We began with a nanobody set against a peptidyl-prolyl cis-trans isomerase from a Gemmatimonadota bacterium.

The starting nanobody: QVQLQESGGGLVQPGGSLRLSCAASGFISSIKYMGWFRQAPGKEREFVAASNPFLGTINYADSVKGRFTISTDNAKNTVYLQMNSLNSGDTAVYYCAAGVHIPYVTTRPEGYAYWGQGTQVTVSS

The target, possibly one domain of the protein: MEFDATLDLDGPDLVRLDSGLRYLVLGEGTGEPAASGDQVEIRYTGWLTDGREFDSGSFPFALGGGGVIAGFDQGVEGMKVGERRTIVIPPELGYGETGAAGGLIPPGATLVFGIELTRITR

Structure prediction before any mutation:
């Protein structure tokens, strides 16, 4: 997935949840939407807000199970298989202020993920 | 594939110290963070400590804060757990674990793709 430097991460095109999570649907999926309790598999790329990639891969997790950062859980909920999103995770739904100054992901970082839901197992 | 091998377990008196080591081999460039978990007989596996260099964070379980220290030697692809002021509640099999995806929470076992076989720590009363 590629970072979209033209997207205003604070702009009106994003869906905004009460939690502060923001997302944009980039591609539609099909079938029943993912719900809390489902086992999901996600392909992802993660960037800082300046477009620097910090991680990418594909992994499974239990949606709503607390095994991923809260913004990732919220960003995947409601996705259908094949759906693609950009999700914008504010620090309170990511790693907060507790990171070290020398870490790749600094304290107070907003995270941007491009995600595709590849599988739901109920 | 990543292989993890723990060492340094043993029998120790209350108040004593042990240092656990975990050597990683194989496709170690995939590793994003390392952790220690433990499991006492009849209990669930529980988080002990994690080091995440990409976040620049170190996390400890409340029960071990101030007594245990996680550290790394990147030249040897090894993570350590220095355990001081040991008590009977620390008796368990200690597992080293490696995570490969940053969005996982490092205090939960599901965030770790690779696990060692475990090393026994016994604190005699």
């Amino acid at each position: 997935m590629e970072f979209d430097a033209t997207l205003d991460l604070d702009g009106p095109d994003l869906v905004r949840l009460d939690s502060g999570l923001r997302y944009l649907v980039l591609g539609e999926g099909t079938g029943e939407p993912a719900a809390s309790g489902d086992q999901v598999e996600i392909r992802y790329t993660g960037w800082l807000t300046d477009g620097r990639e910090f991680d990418s891969g594909s992994f499974p997790f239990a949606l709503g199970g607390g095994g991923v950062i809260a913004g990732f859980d919220q960003g995947v909920e409601g996705m259908k298989v094949g759906e693609r999103r950009t999700i914008v995770i504010p620090p309170e739904l990511g790693y907060g202020e507790t990171g070290a100054a020398g870490g790749l992901i600094p304290p107070g970082a907003t995270l941007v993920f491009g995600i595709e839901l590849t599988r739901i197992t109920r | 594939q990543v292989q993890l091998q723990e060492s340094g377990g043993g029998l120790v008196q209350p108040g004593g110290s042990l240092r656990l080591s975990c050597a990683a081999s194989g496709f170690i460039s995939s590793i994003k963070y390392m952790g220690w978990f433990r499991q006492a007989p009849g209990k669930e596996r529980e988080f002990v400590a994690a080091s995440n260099p990409f976040l620049g964070t170190i996390n400890y379980a409340d029960s071990v804060k101030g007594r245990f220290t996680i550290s790394t030697d990147n030249a040897k692809n090894t993570v350590y757990l220095q355990m001081n002021s040991l008590n009977s509640g620390d008796t368990a099999v200690y597992y080293c674990a490696a995570g490969v995806h940053i969005p996982y929470v490092t205090t939960r076992p599901e965030g770790y793709a690779y696990w060692g076989q475990g090393t026994q720590v016994t604190v005699s009363s």

All structures here were computer-generated, and effects on binding were predicted from them, not measured. Residues are numbered sequentially along each chain, not by an antibody scheme.

The nanobody's CDR3 lay across an aromatic surface, with its Pro103 against target Tyr44, Phe59, Phe72 and Phe113. In CDR2, binder Phe54 and Leu55 met the region around target Tyr95, Leu104 and Ile105. From CDR1, Lys32 formed a salt bridge with target Asp55. Each step was made on the best design so far, the parent.

## Step 1: Positions 53 and 104

Changing binder Pro53 to Ile and Tyr104 to Glu made the design far less likely to bind, by the model. The proline had only grazed target Gly103, while the tyrosine had rested on target Phe59 and Val68. The variant could not be placed reliably. A charge may suit that hydrophobic patch poorly, though neither replacement was tested alone. Both were dropped.

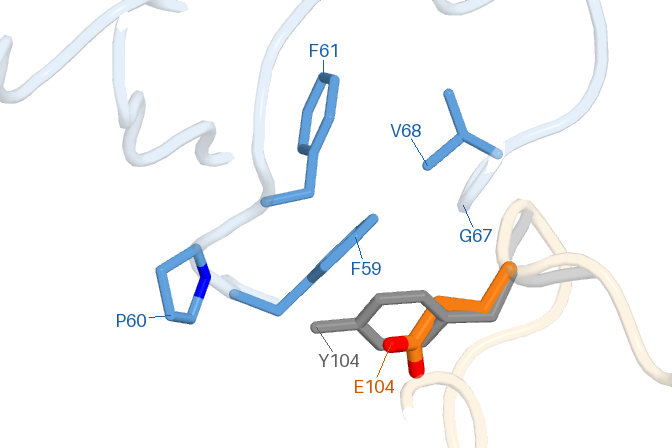
Binder Tyr104 to Glu near target Phe59 and Val68, with the old side chain gray, the new one orange and target residues blue. Only one of the repeated predictions is pictured each time, with dashes for its possible hydrogen bonds; some don't hold up in repeat predictions, and the text doesn't count them.

## Step 2: Positions 100 and 103

With binder Val100 to Ile and Pro103 to Arg, predicted binding became much less likely, and the parent stayed. Val100 had no consistent partner, whereas Pro103 had sat among the target's aromatic rings. No dependable pose emerged. The long, charged arginine is the likelier culprit, although the pair leaves that unproven.

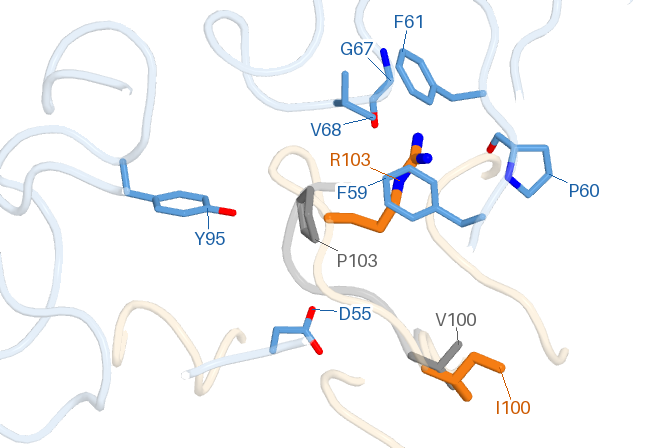
Binder Pro103 to Arg and Val100 to Ile, laid onto the parent's pose near target Asp55, Phe59 and Tyr95.

## Step 3: Positions 104 and 105

Binder Tyr104 to Phe and Val105 to Leu gave a design the model found more likely to bind. Position 104 gave up a hydrogen bond to the backbone of target Pro60 and added contact with target Phe61. Leu105 kept valine's contacts and also reached target Ile69. Broader hydrophobic packing plausibly helped, though the credit cannot be divided. This became the parent.

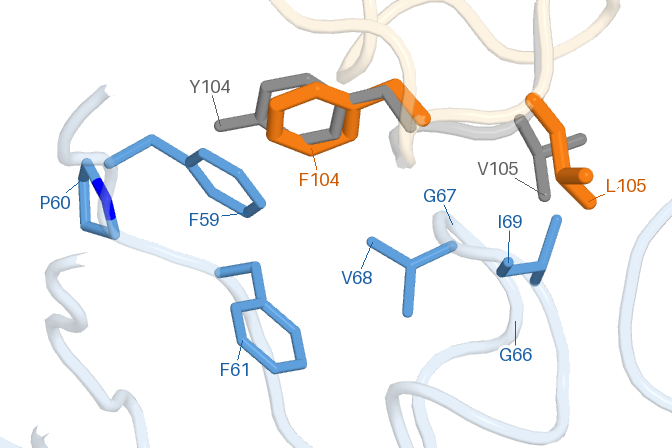
Binder Tyr104 to Phe and Val105 to Leu beside target Phe59, Phe61, Val68 and Ile69.

## Step 4: Position 110

Binder Glu110 to Asp left the design far less likely to bind in the model, and was discarded. Glutamate had packed against target Gly67, which aspartate scarcely reached. Hydrogen bonds also vanished from binder Phe54 to target Ile105 and from binder Arg108 to target Gly66, suggesting that the shorter side chain disturbed the wider fit.

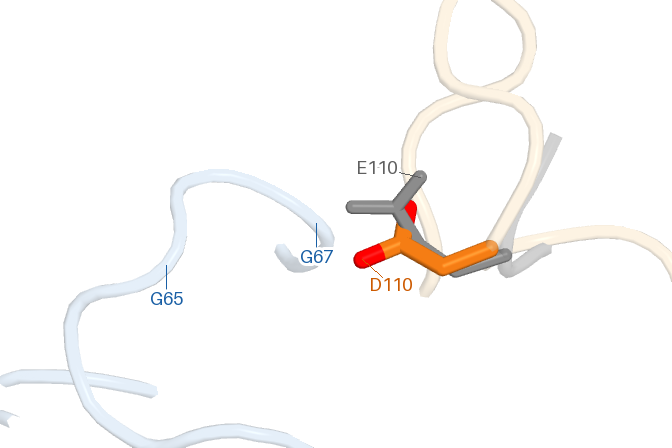
Binder Glu110 to Asp near target Gly65 and Gly67.

## Step 5: Position 53

After binder Pro53 to Trp, the model judged binding more likely, and the replacement was carried forward. Neither residue touched the target consistently, so contacts do not explain the gain. An effect on the shape of CDR2 is one possibility.

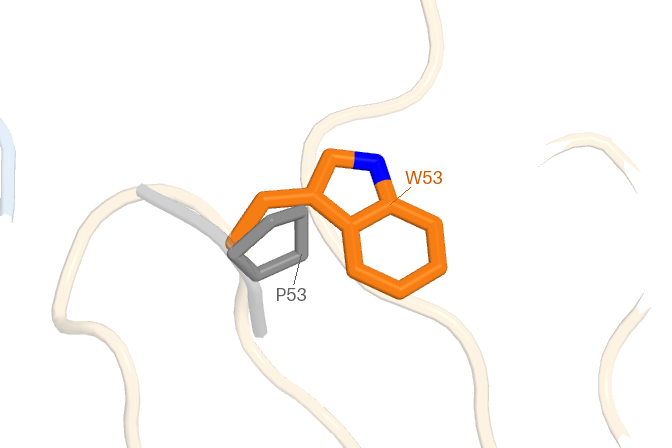
Binder Pro53 to Trp, with no target residue close enough to draw.

## Step 6: Positions 57 and 103

Binder Thr57 to Gln together with Pro103 to Arg made binding far less likely, by the model. Thr57 had merely brushed target Gly99, and the variant had no reliable placement. Both designs carrying Arg103 had now fared alike, which points toward the arginine without isolating it. The parent stood.

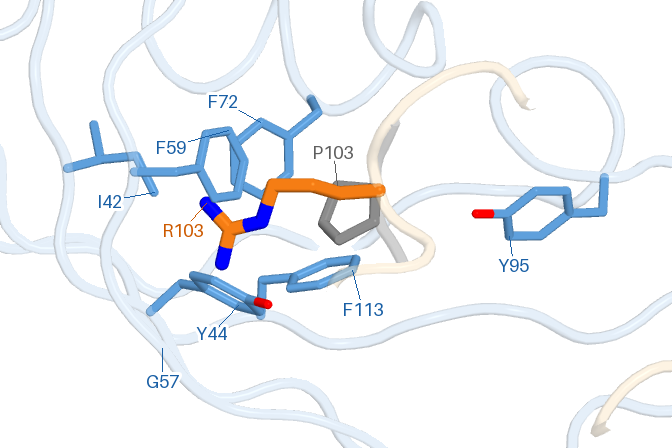
Binder Pro103 to Arg, laid onto the parent's pose among target Tyr44, Phe59, Phe72 and Phe113.

## Step 7: Position 32

Binder Lys32 to Arg was predicted to be much less likely to bind. The salt bridge to target Asp55 survived, but the pose shifted, and CDR2 lost contacts with target Tyr95, Leu104 and Ile105. Accommodating the bulkier charged group may have pulled that loop out of position. Lysine stayed.

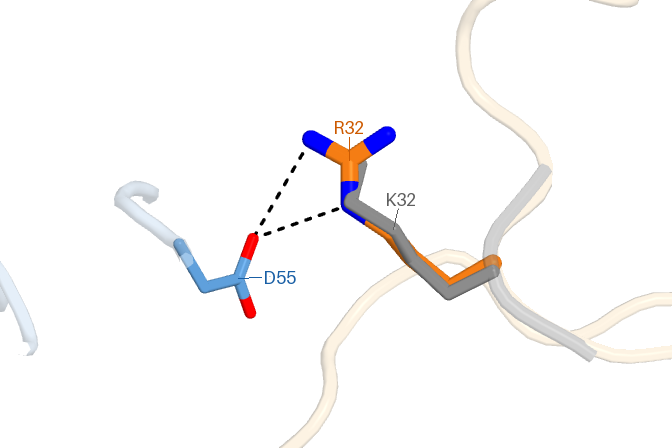
Binder Lys32 to Arg beside target Asp55.

## Step 8: Position 54

Taking binder Phe54 to Tyr lowered the modelled likelihood of binding. The residue still packed against target Leu104 and bonded to its backbone, but the backbone hydrogen bond with target Ile105 was gone. Perhaps the added hydroxyl nudged the loop. Phenylalanine was retained.

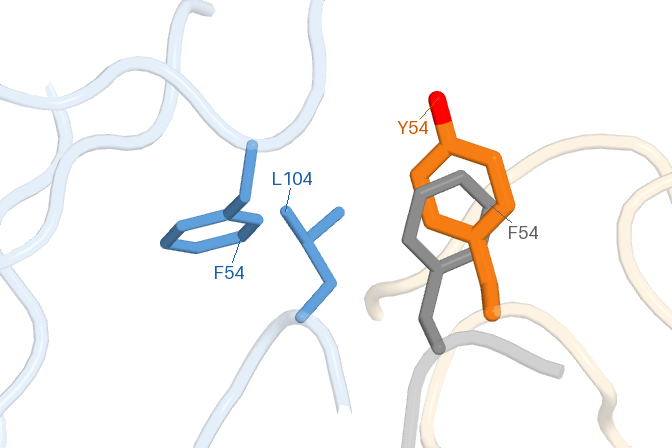
Binder Phe54 to Tyr near target Leu104 and the target's own Phe54.

## Step 9: Position 105

Binder Leu105 to Phe produced a design far less likely to bind, according to the model. Leucine had fitted along target Gly67, Val68 and Ile69, whereas the variant found no trustworthy pose. A rigid six-membered ring may be too large there. The parent was unchanged.

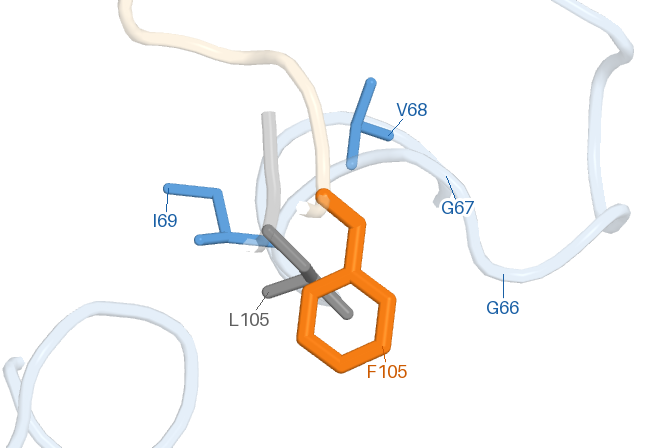
Binder Leu105 to Phe beside target Gly67, Val68 and Ile69.

## Step 10: Position 102

With binder Ile102 to Val, the model rated binding about as likely as before. Valine preserved the packing against target Phe54, Asp55 and Tyr95, and its backbone still bonded to Asp55 and Tyr95. Isoleucine's extra carbon apparently contributed little, but with no gain the parent stayed.

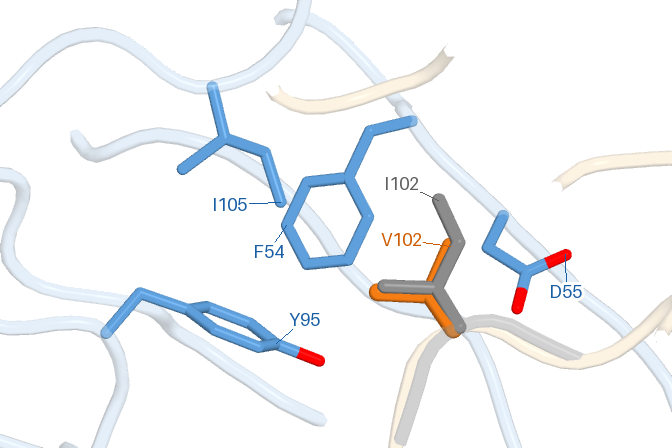
Binder Ile102 to Val among target Phe54, Asp55 and Tyr95.

## Step 11: Position 102

Binder Ile102 to Thr made the design more likely to bind, by the model, and entered the parent. Threonine stopped packing against target Tyr95, but kept the backbone hydrogen bonds and added a side-chain bond to target Asp55. Since the similarly shaped valine had made no difference, the hydroxyl probably supplied the benefit.

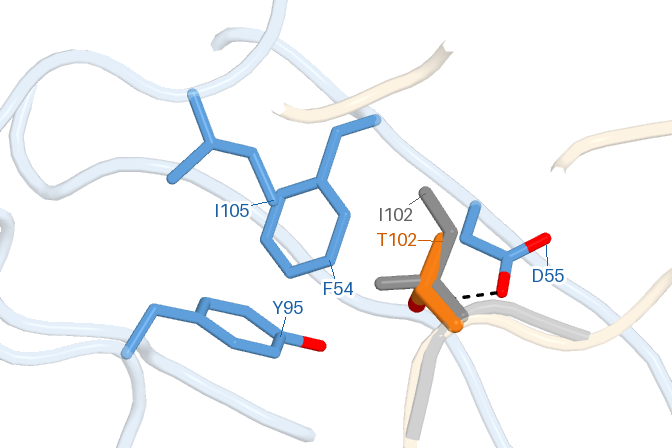
Binder Ile102 to Thr among target Phe54, Asp55 and Tyr95.

## Step 12: Positions 104 and 106

Binder Phe104 to Tyr with Thr106 to Asp came out less likely to bind in the model, and neither was kept. Tyrosine regained its bond to the backbone of target Pro60 but lost target Phe61. Position 106 had no steady contact before or after, while CDR2 gained some contacts and lost another. The ring's packing may matter more than that bond, though the new charge could also be responsible.

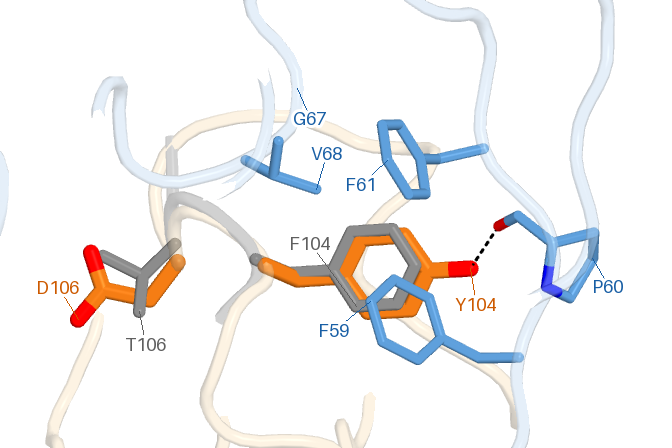
Binder Phe104 to Tyr and Thr106 to Asp, with target Phe59, Pro60, Phe61 and Val68.

## Step 13: Position 105

Binder Leu105 to His left the predicted likelihood of binding essentially level, so leucine remained. Histidine held the same contacts and added a hydrogen bond to the backbone of target Val68. Its ring, smaller than phenylalanine's, seemed to fit, but the cost of taking a polar group out of water may have offset the new bond.

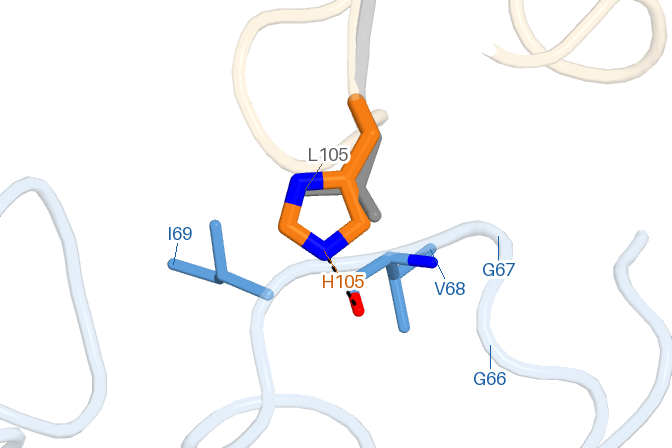
Binder Leu105 to His beside target Gly67, Val68 and Ile69.

## Step 14: Position 55

On changing binder Leu55 to Glu, the model found binding far less likely. Leucine had nestled against target Tyr95, Gly99 and Ile105, with a backbone hydrogen bond to target Ala100. The variant had no convincing pose, plausibly because a carboxylate is costly to bury in such nonpolar surroundings. It was set aside.

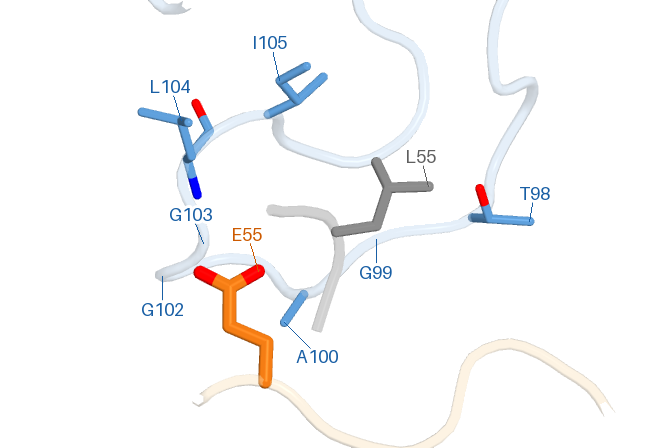
Binder Leu55 to Glu, laid onto the parent's pose near target Gly99, Ala100 and Ile105.

## Step 15: Position 55

Binder Leu55 to Val was less likely to bind, by the model, and was not kept. Of leucine's target partners, only Tyr95 remained. Valine is hydrophobic too, but it is shorter and branches nearer the backbone, so it probably could not span the site.

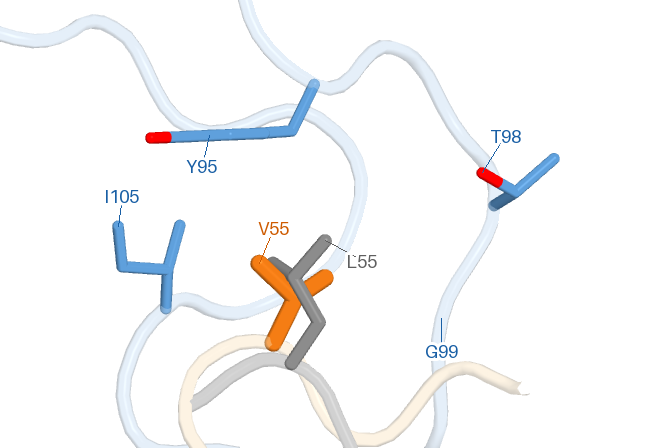
Binder Leu55 to Val near target Tyr95, Gly99 and Ile105.

## Step 16: Position 55

Binder Leu55 to His made predicted binding much less likely, leaving the parent in place. Histidine touched target Tyr95 and Ile105 but lost Gly99 and the backbone bond to Ala100. Together, the replacements here suggest that both leucine's shape and its nonpolar character mattered.

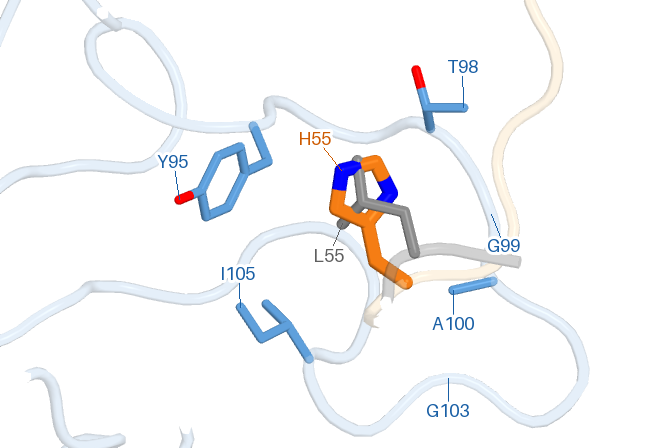
Binder Leu55 to His near target Tyr95, Gly99, Ala100 and Ile105.

## What the predictions favor

The best design came from step 11 and carried Pro53 to Trp, Ile102 to Thr, Tyr104 to Phe and Val105 to Leu. By the model, it was far more likely to bind than the starting nanobody, and its interface was predicted with confidence.

Its sequence: QVQLQESGGGLVQPGGSLRLSCAASGFISSIKYMGWFRQAPGKEREFVAASNWFLGTINYADSVKGRFTISTDNAKNTVYLQMNSLNSGDTAVYYCAAGVHTPFLTTRPEGYAYWGQGTQVTVSS

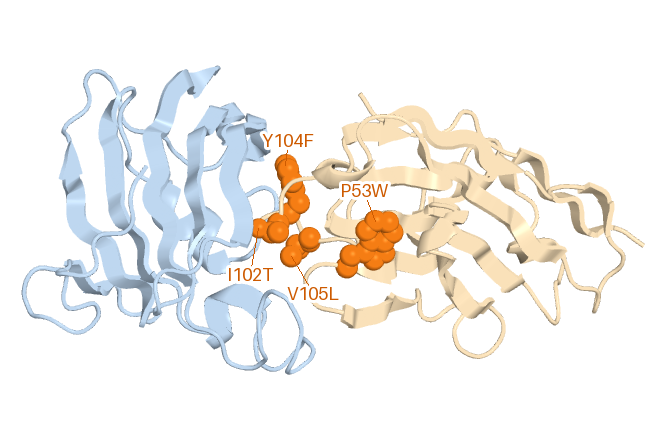
The final complex, with the target pale blue, the binder pale orange and side chains that differ from the start as orange spheres.

For this target, the predictions favor a CDR3 that combines close hydrophobic packing with well-placed hydrogen bonds. That means proline at binder position 103 among the target's aromatic rings, and a small hydroxyl-bearing threonine at 102 for target Asp55. Binder Phe104 and Leu105, favored as a pair, cover target Phe59, Phe61, Val68 and Ile69, with histidine tolerated at 105. Binder His101 and Arg108 add hydrogen bonds but were never varied.

In CDR2, the predictions favor phenylalanine at 54 and leucine at 55, against the patch formed by target Tyr95, Leu104 and Ile105, and tryptophan at 53 for reasons the contacts leave open. They argue against charged, polar or shorter side chains at binder position 55, phenylalanine at 105 and, less certainly, charges at 103 and 104. Binder Lys32 and Glu110 are best left alone, since even replacements that preserved their charge cost contacts elsewhere and sharply lowered the predicted chance of binding.